# Recognizing a strand edge on a DNA specificity protein

An exposed β-strand edge poses a double problem: a partner must meet its backbone hydrogen bonds while fitting the nonpolar and charged side chains on either side. Here the edge belongs to a bacterial restriction modification system DNA specificity domain-containing protein, and the partner is a 63-residue minibinder. All structures and outcomes below are computed predictions, and real binding may differ.

Target sequence: MRDSDSKEILKYVEIGDVTRYGLITKFITGTIDELPTRGEYRIAEGDILMAINNSSRGTVVMTPKEFDGAICTSGFYVIRPKNADEGHLLWYTLRSEVCRKQIYYLAQTASQPELKKDGWETYFKIPFPVGKNRSQAIKESIAFQAHLSALLNADNYRWSL

Starting binder: SSADLTDEQLDRAVEEALRIARERGLDPSNVLVLIIFPDGEYFWYLPVLDDGEIVEIFEVEPN

The two are predicted to dock like this:
Amino acid sequence: MRDSDSKEILKYVEIGDVTRYGLITKFITGTIDELPTRGEYRIAEGDILMAINNSSRGTVVMTPKEFDGAICTSGFYVIRPKNADEGHLLWYTLRSEVCRKQIYYLAQTASQPELKKDGWETYFKIPFPVGKNRSQAIKESIAFQAHLSALLNADNYRWSL
Amino acid sequence: SSADLTDEQLDRAVEEALRIARERGLDPSNVLVLIIFPDGEYFWYLPVLDDGEIVEIFEVEPN
Repeated sequence: MRDSDSKEILKYVEIGDVTRYGLITKFITGTIDELPTRGEYRIAEGDILMAINNSSRGTVVMTPKEFDGAICTSGFYVIRPKNADEGHLLWYTLRSEVCRKQIYYLAQTASQPELKKDGWETYFKIPFPVGKNRSQAIKESIAFQAHLSALLNADNYRWSL
Repeated sequence: SSADLTDEQLDRAVEEALRIARERGLDPSNVLVLIIFPDGEYFWYLPVLDDGEIVEIFEVEPN
């Protein structure tokens, strides 16, 4: 239902709520009417969030289970992976120095649009070497996300604060 | 809207990725190119080069 439940309590995440390692350390809750109006995107477990601003350079989040159905600020690019392995490959790839430099460019041109180059679009163009072991990159992301999930589950007082 | 690139825009995006690959010491004839749009759509491309020039670009699965 599109105007689904104005009474539903939602979690809301801003760029400042996320560490550079992709751990969501805080959030607020409320109904859609109570939450900030810049809360534009509904996110699901496994979604990749890319923070595009000067203060969060290089932040890439894979949305944990606890934030399935949350709302995030329009300051994130939200990527819905076609499957879990692609989500992990995206997370791995987007943490690269190449991507961090492109995030920096986008953040600068968002605040100073006059700096955009002729013909340049606001999309990422990232080379990935064919010889790089993609299965290993996926495994590394899986292990990292499991570690973050364990921290979230073990740290109950973060939610009570 | 959706991230429909013209052929010219796709060529430019891939060429930029290959320039980045060369700067990093990668073989531009042996890379995949990930393109991500502001609306969250993403695609993997495999460029095919002949004498350093792009002659084809295929959309591919990354694995």

The binder's first strand pairs with target F124, I126 and F128, flanked by the binder's helix and second strand. Every substitution is made in the current lead, initially the starting binder.

## The two strands and their surroundings

The first variant is L to V at position 32, where leucine touches target V130 and R134 and pairs with the F128 backbone. The predicted effect on binding is unfavorable. Valine keeps the hydrogen bond and leans on F128, but seems too short to reach the other two residues.

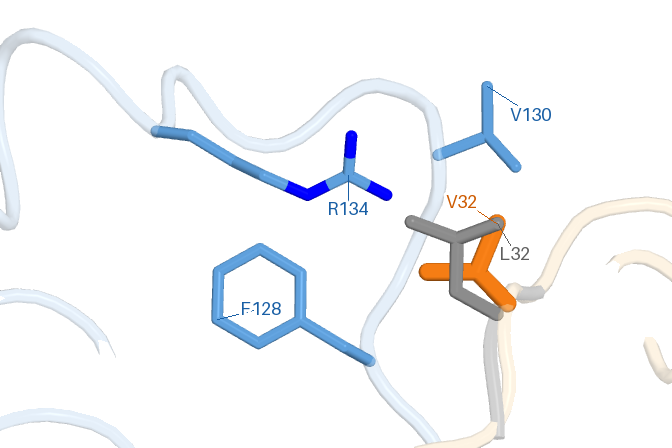
L to V at position 32, with the old side chain gray, the new one orange, and target F128, V130 and R134 blue. The close-ups each come from a single predicted structure, whose polar contacts are dashed; the discussion ignores those that don't recur across predictions.

Y to R at position 42 replaces a ring that lies against target I79, P81, K82, E86 and L90, with hydrogen bonds to E86 and the K82 backbone. This variant is predicted to lose much affinity. Arginine forms a salt bridge with target E86 and a hydrogen bond to the R80 backbone, which apparently cannot repay the lost packing.

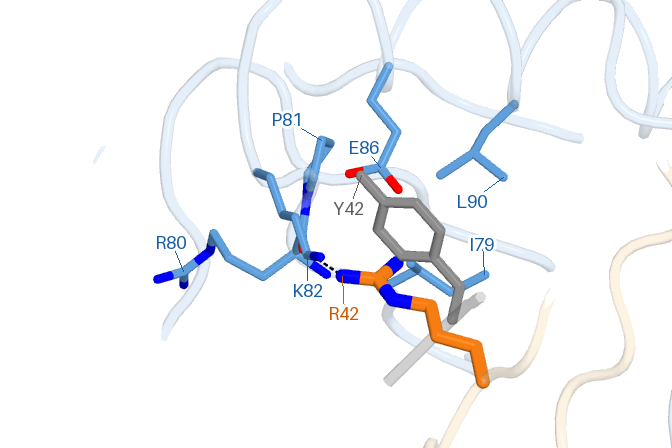
Y to R at position 42, among target I79, R80, P81, K82, E86 and L90.

G to V at position 40 adds a side chain where glycine grazes target V78, I79 and R80. In this model, it appears to leave the binder far worse at binding. No reliable pose emerges; valine may crowd the site or strain the backbone.

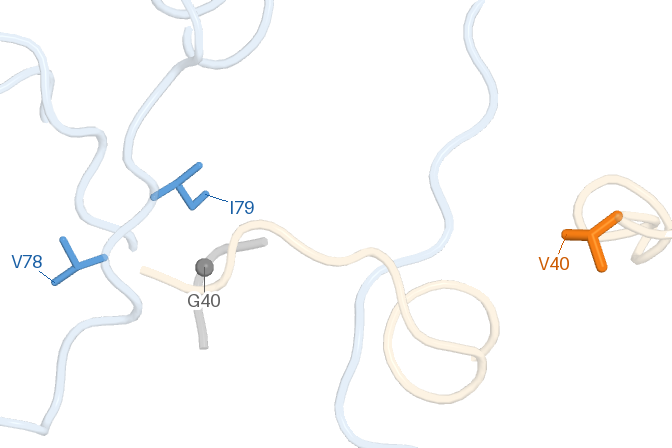
G to V at position 40, overlaid on the lead's pose beside target V78 and I79.

One variant combines I to D at position 20, I to V at 36 and P to Y at 38. The original residues touch, respectively, target V98 and P127; I79, L94 and F124; and T122 and Y123. The computed call is strongly unfavorable, with the binder's placement uncertain. Three packing sites change together, so none can be singled out.

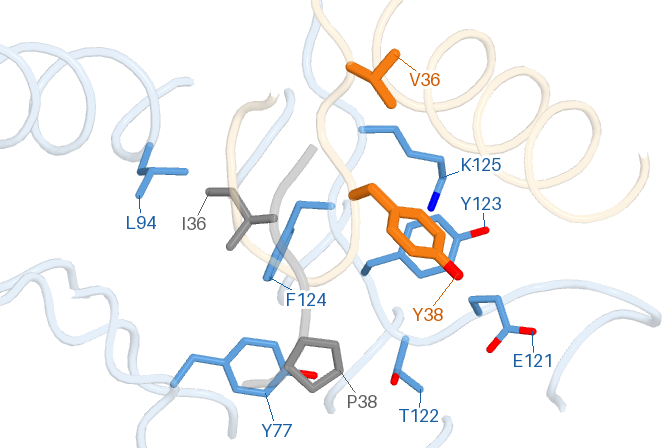
I to V at position 36 and P to Y at 38, overlaid on the lead's pose near target L94, T122, Y123 and F124.

Another joins L to K at position 32, L to G at 34 and I to Y at 35. Binder L32 touches target V130 and R134, binder L34 covers target L90, T93 and I126, and binder I35 skims target Y123 and F124. Predicted affinity falls steeply, and no dependable complex forms. Glycine could both leave a cavity and loosen the pairing strand, though its effect is not isolated.

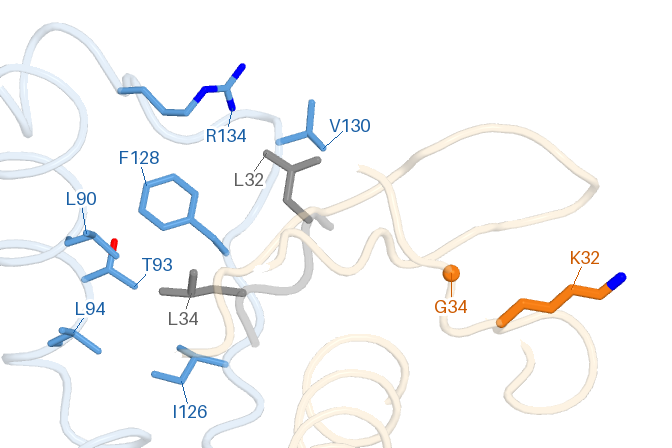
L to G at position 34 and L to K at 32, overlaid on the lead's pose near target L90, T93, I126 and R134.

Y to E at position 42 exchanges the ring lying on target I79, P81 and L90 for a carboxylate. The modelled binder appears far worse at binding and has no trustworthy pose. Lost packing is probably compounded by repulsion from target E86.

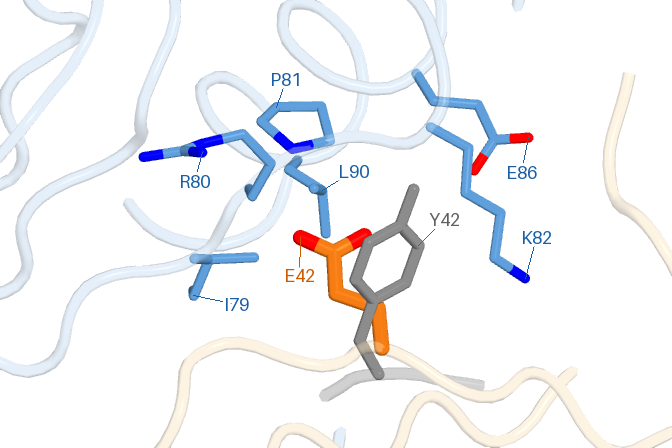
Y to E at position 42, overlaid on the lead's pose near target I79, P81, E86 and L90.

A to L at position 13, where alanine touches target Y123 and K125, comes with L to S at 34 and Y to L at 42, both of which border target L90. The prediction is strongly unfavorable, and the pose is unresolved. Weakened packing around that leucine is plausible, but the three effects cannot be separated.

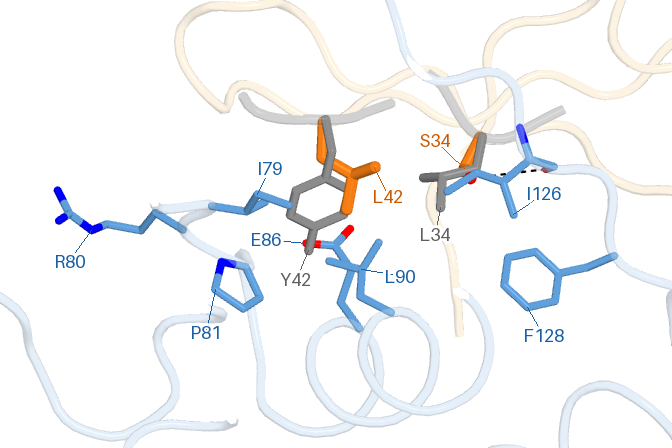
Y to L at position 42 and L to S at 34, near target I79, E86, L90 and I126.

## The helix face and the ends of the pairing strand

V to M at position 31 lengthens a residue that only brushes target F128, P129 and V130. The variant gains predicted affinity and becomes the current lead. Methionine rests on target P127 and P129, while binder L26 loses target P129 and binder L32 loses target V130. The flexible nonpolar chain probably covers proline rings that valine hardly reaches.

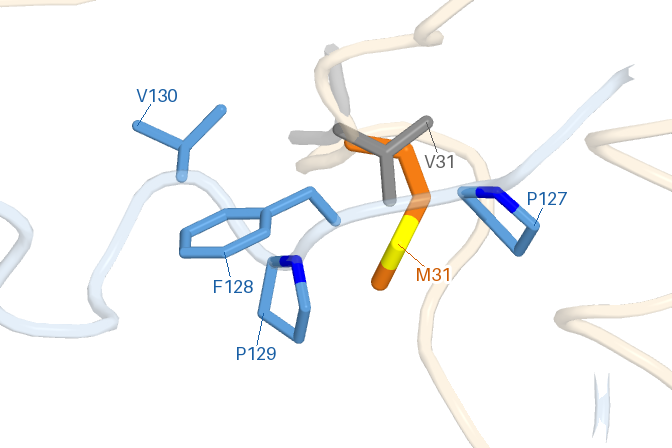
V to M at position 31, beside target P127, F128, P129 and V130.

Next come A to T at position 17, R to K at 24 and Y to Q at 42. In the current lead, the alanine touches target K125, the arginine meets V98 and forms a salt bridge with E97 near the like-charged K101, and the tyrosine covers the target's I79 patch. In this model, binding appears far worse, with no secure placement. Losing the ring would fit the earlier results at position 42, although the other substitutions may contribute.

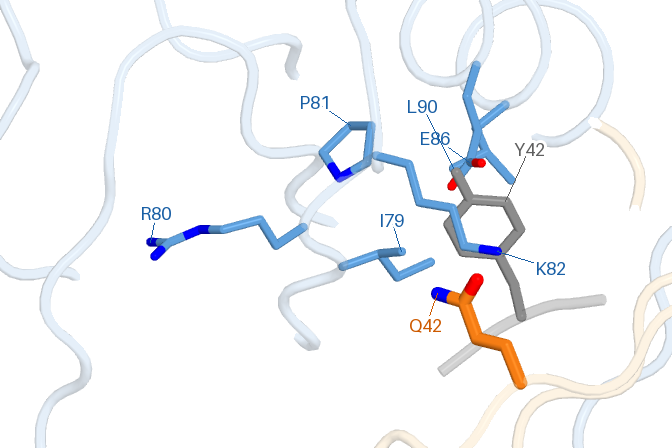
Y to Q at position 42, among target I79, P81, E86 and L90.

A to L at position 13 returns, now with F to Y at 37 and F to L at 43. The alanine touches target Y123 and K125, binder F37 touches the same tyrosine, and binder F43 has no steady partner. The computed call is favorable, and all three join binder M31 in the current lead.

Binder L13 now also reaches target W120, as does binder R12, while binder I35 and I36 gain target K125 and Y77, respectively. Binder Y37 stays on target Y123. Binder L43 grazes target K82, against which binder Y42 no longer packs. Covering the tryptophan is a likely benefit, though no substitution earns sole credit.

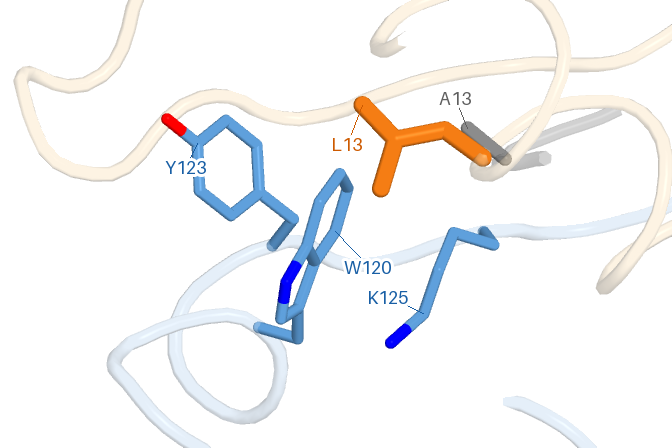
A to L at position 13, beside target W120, Y123 and K125.

I to H at position 20 alters the contact with target V98 and P127. The variant roughly keeps its predicted affinity and is not carried forward. Histidine retains both contacts and adds a hydrogen bond to target Q102, which may just offset the cost of partly burying a polar ring.

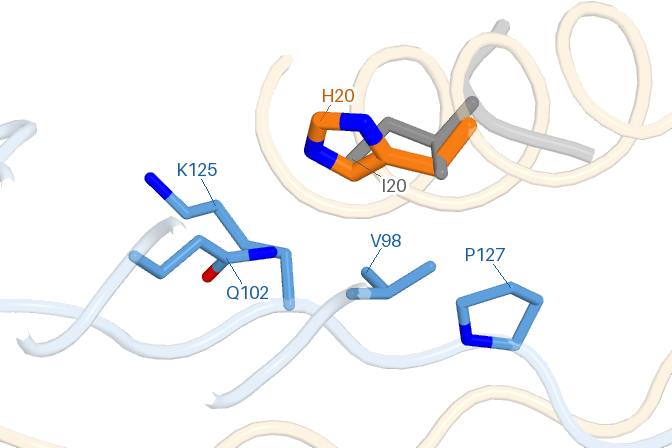
I to H at position 20, near target V98, Q102 and P127.

P to A at position 38 changes a loop residue resting on target T122 and Y123. The modelled binder appears far worse at binding and cannot be placed reliably. Proline may supply both a packing surface and the rigidity that shapes this loop.

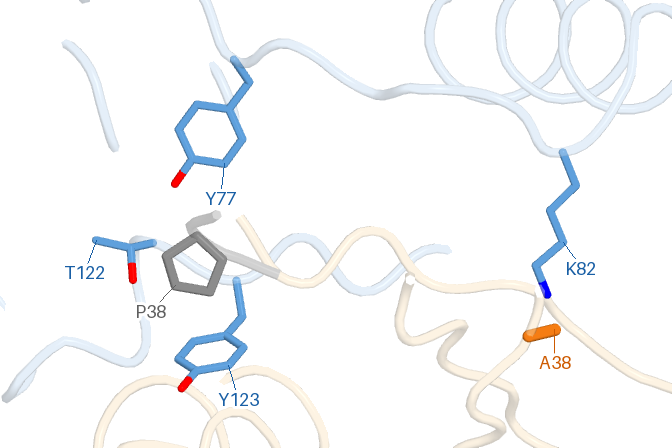
P to A at position 38, overlaid on the lead's pose near target T122 and Y123.

## The rim and the adjoining helix

N to R at position 63 changes the terminal residue, which lightly touches target D85, E86 and I138. The predicted effect is neutral, and the current lead stands. Arginine merely skims target R134, and binder P62 loses contact with target E86. This terminus probably contributes little.

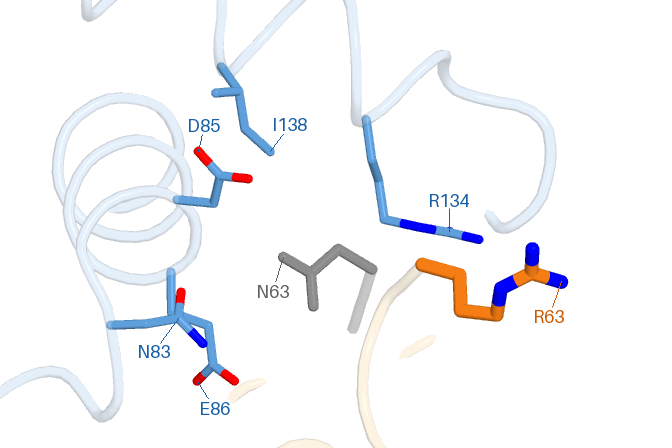
N to R at position 63, near target D85, E86, R134 and I138.

N to F at position 30 accompanies E to D at 61 and P to Y at 62. The asparagine pairs with the target V130 backbone, the glutamate sits near the like-charged target E86, and the proline touches target E86 and L89 while its backbone bonds to R134. The variant loses predicted affinity. Binder F30 keeps the pairing, binder D61 has no steady partner, and binder Y62 lies against target L89, F128 and R134 without the hydrogen bond. Binder L32 and P38 also lose target R134 and T122, respectively, and these losses may outweigh the new packing.

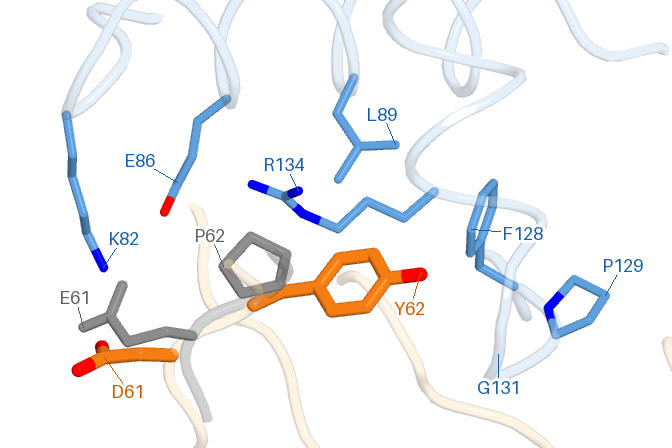
P to Y at position 62 and E to D at 61, near target E86, L89, F128 and R134.

R to I at position 12, L to Q at 13 and M to N at 31 replace two residues on target W120 and one on target P127 and P129. In this model, binding appears far worse, and no convincing pose results. Polar amides plausibly suit these ring surfaces poorly, although no single cause is established.

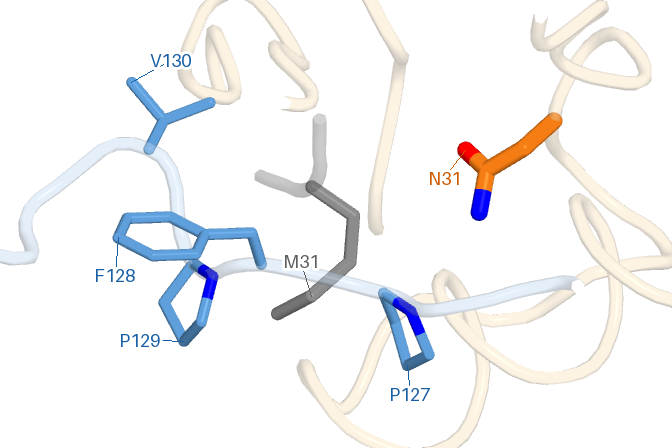
M to N at position 31, overlaid on the lead's pose near target P127 and P129.

L to H at position 5 replaces a loop leucine that touches target Y123. The computed call is strongly unfavorable. The binder shifts, histidine only grazes target Y105, binder R12 and L13 leave target W120, and L13 also leaves target Y123. Binder D7 gains a hydrogen bond to target Y123 and a salt bridge with K125, apparently too little compensation. The original leucine may help seat the helix.

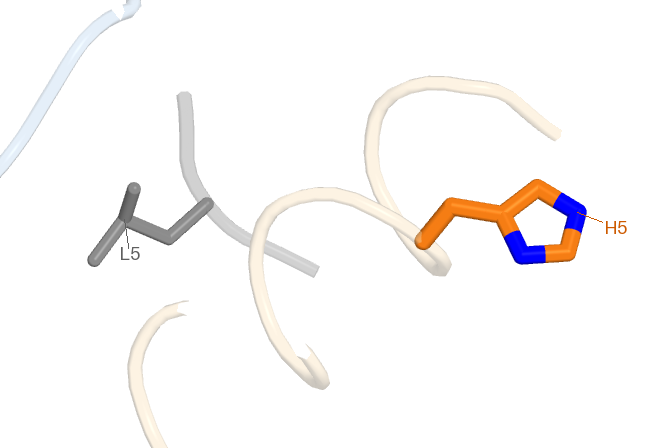
L to H at position 5, with the old binder overlaid on the new pose and no target residue close enough to draw.

L to I at position 13, I to K at 20 and E to D at 61 change residues facing, respectively, target W120, Y123 and K125; V98 and P127; and E86. Expected affinity drops sharply, and the pose is uncertain. β-branching in the helix or a charge on nonpolar surface could be responsible, but neither is tested alone.

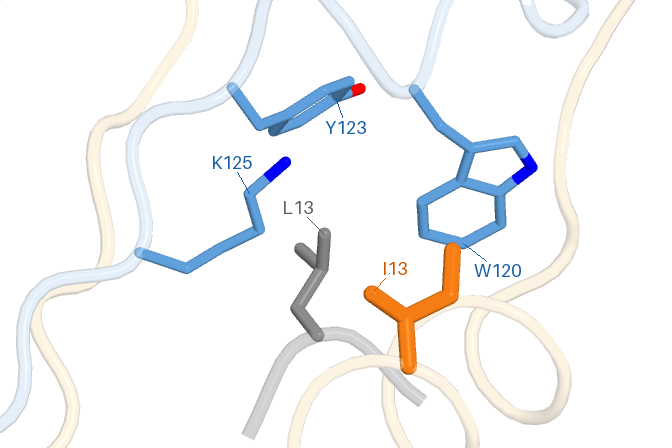
L to I at position 13, overlaid on the lead's pose near target W120, Y123 and K125.

## The interface as a whole

The best design carries V to M at position 31, A to L at 13, F to Y at 37 and F to L at 43. It is predicted to bind far better than the starting binder, with a confidently modelled interface.

Final binder: SSADLTDEQLDRLVEEALRIARERGLDPSNMLVLIIYPDGEYLWYLPVLDDGEIVEIFEVEPN

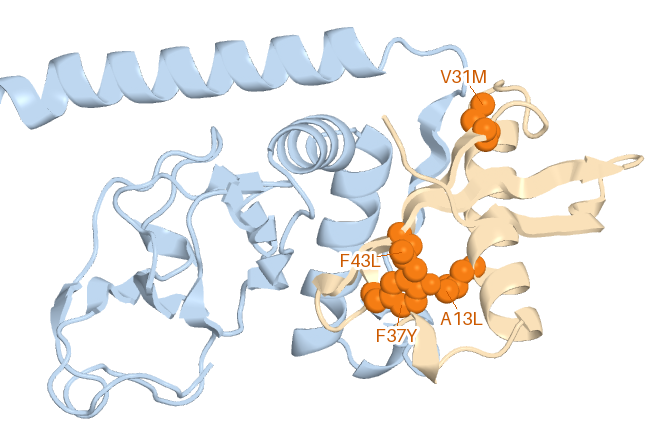
The final complex, with the target pale blue, the binder pale orange and the substituted side chains as orange spheres.

The predictions favor backbone pairing surrounded by nonpolar packing. Binder L32, L34 and I36 pair with the target strand, and the last two also cover the patch around target L90 and L94. Position 42 favors tyrosine, which combines ring packing with hydrogen bonds to target K82 and E86. Position 31 favors a long nonpolar chain over target P127 and P129, and leucine at 13 probably helps by reaching target W120.

The predictions also favor keeping binder L5, P38 and G40, while histidine at 20 and arginine at 63 are tolerated. They argue against shortening the pairing strand's nonpolar side chains, and against giving up packing for charged or polar groups, even when a new salt bridge results.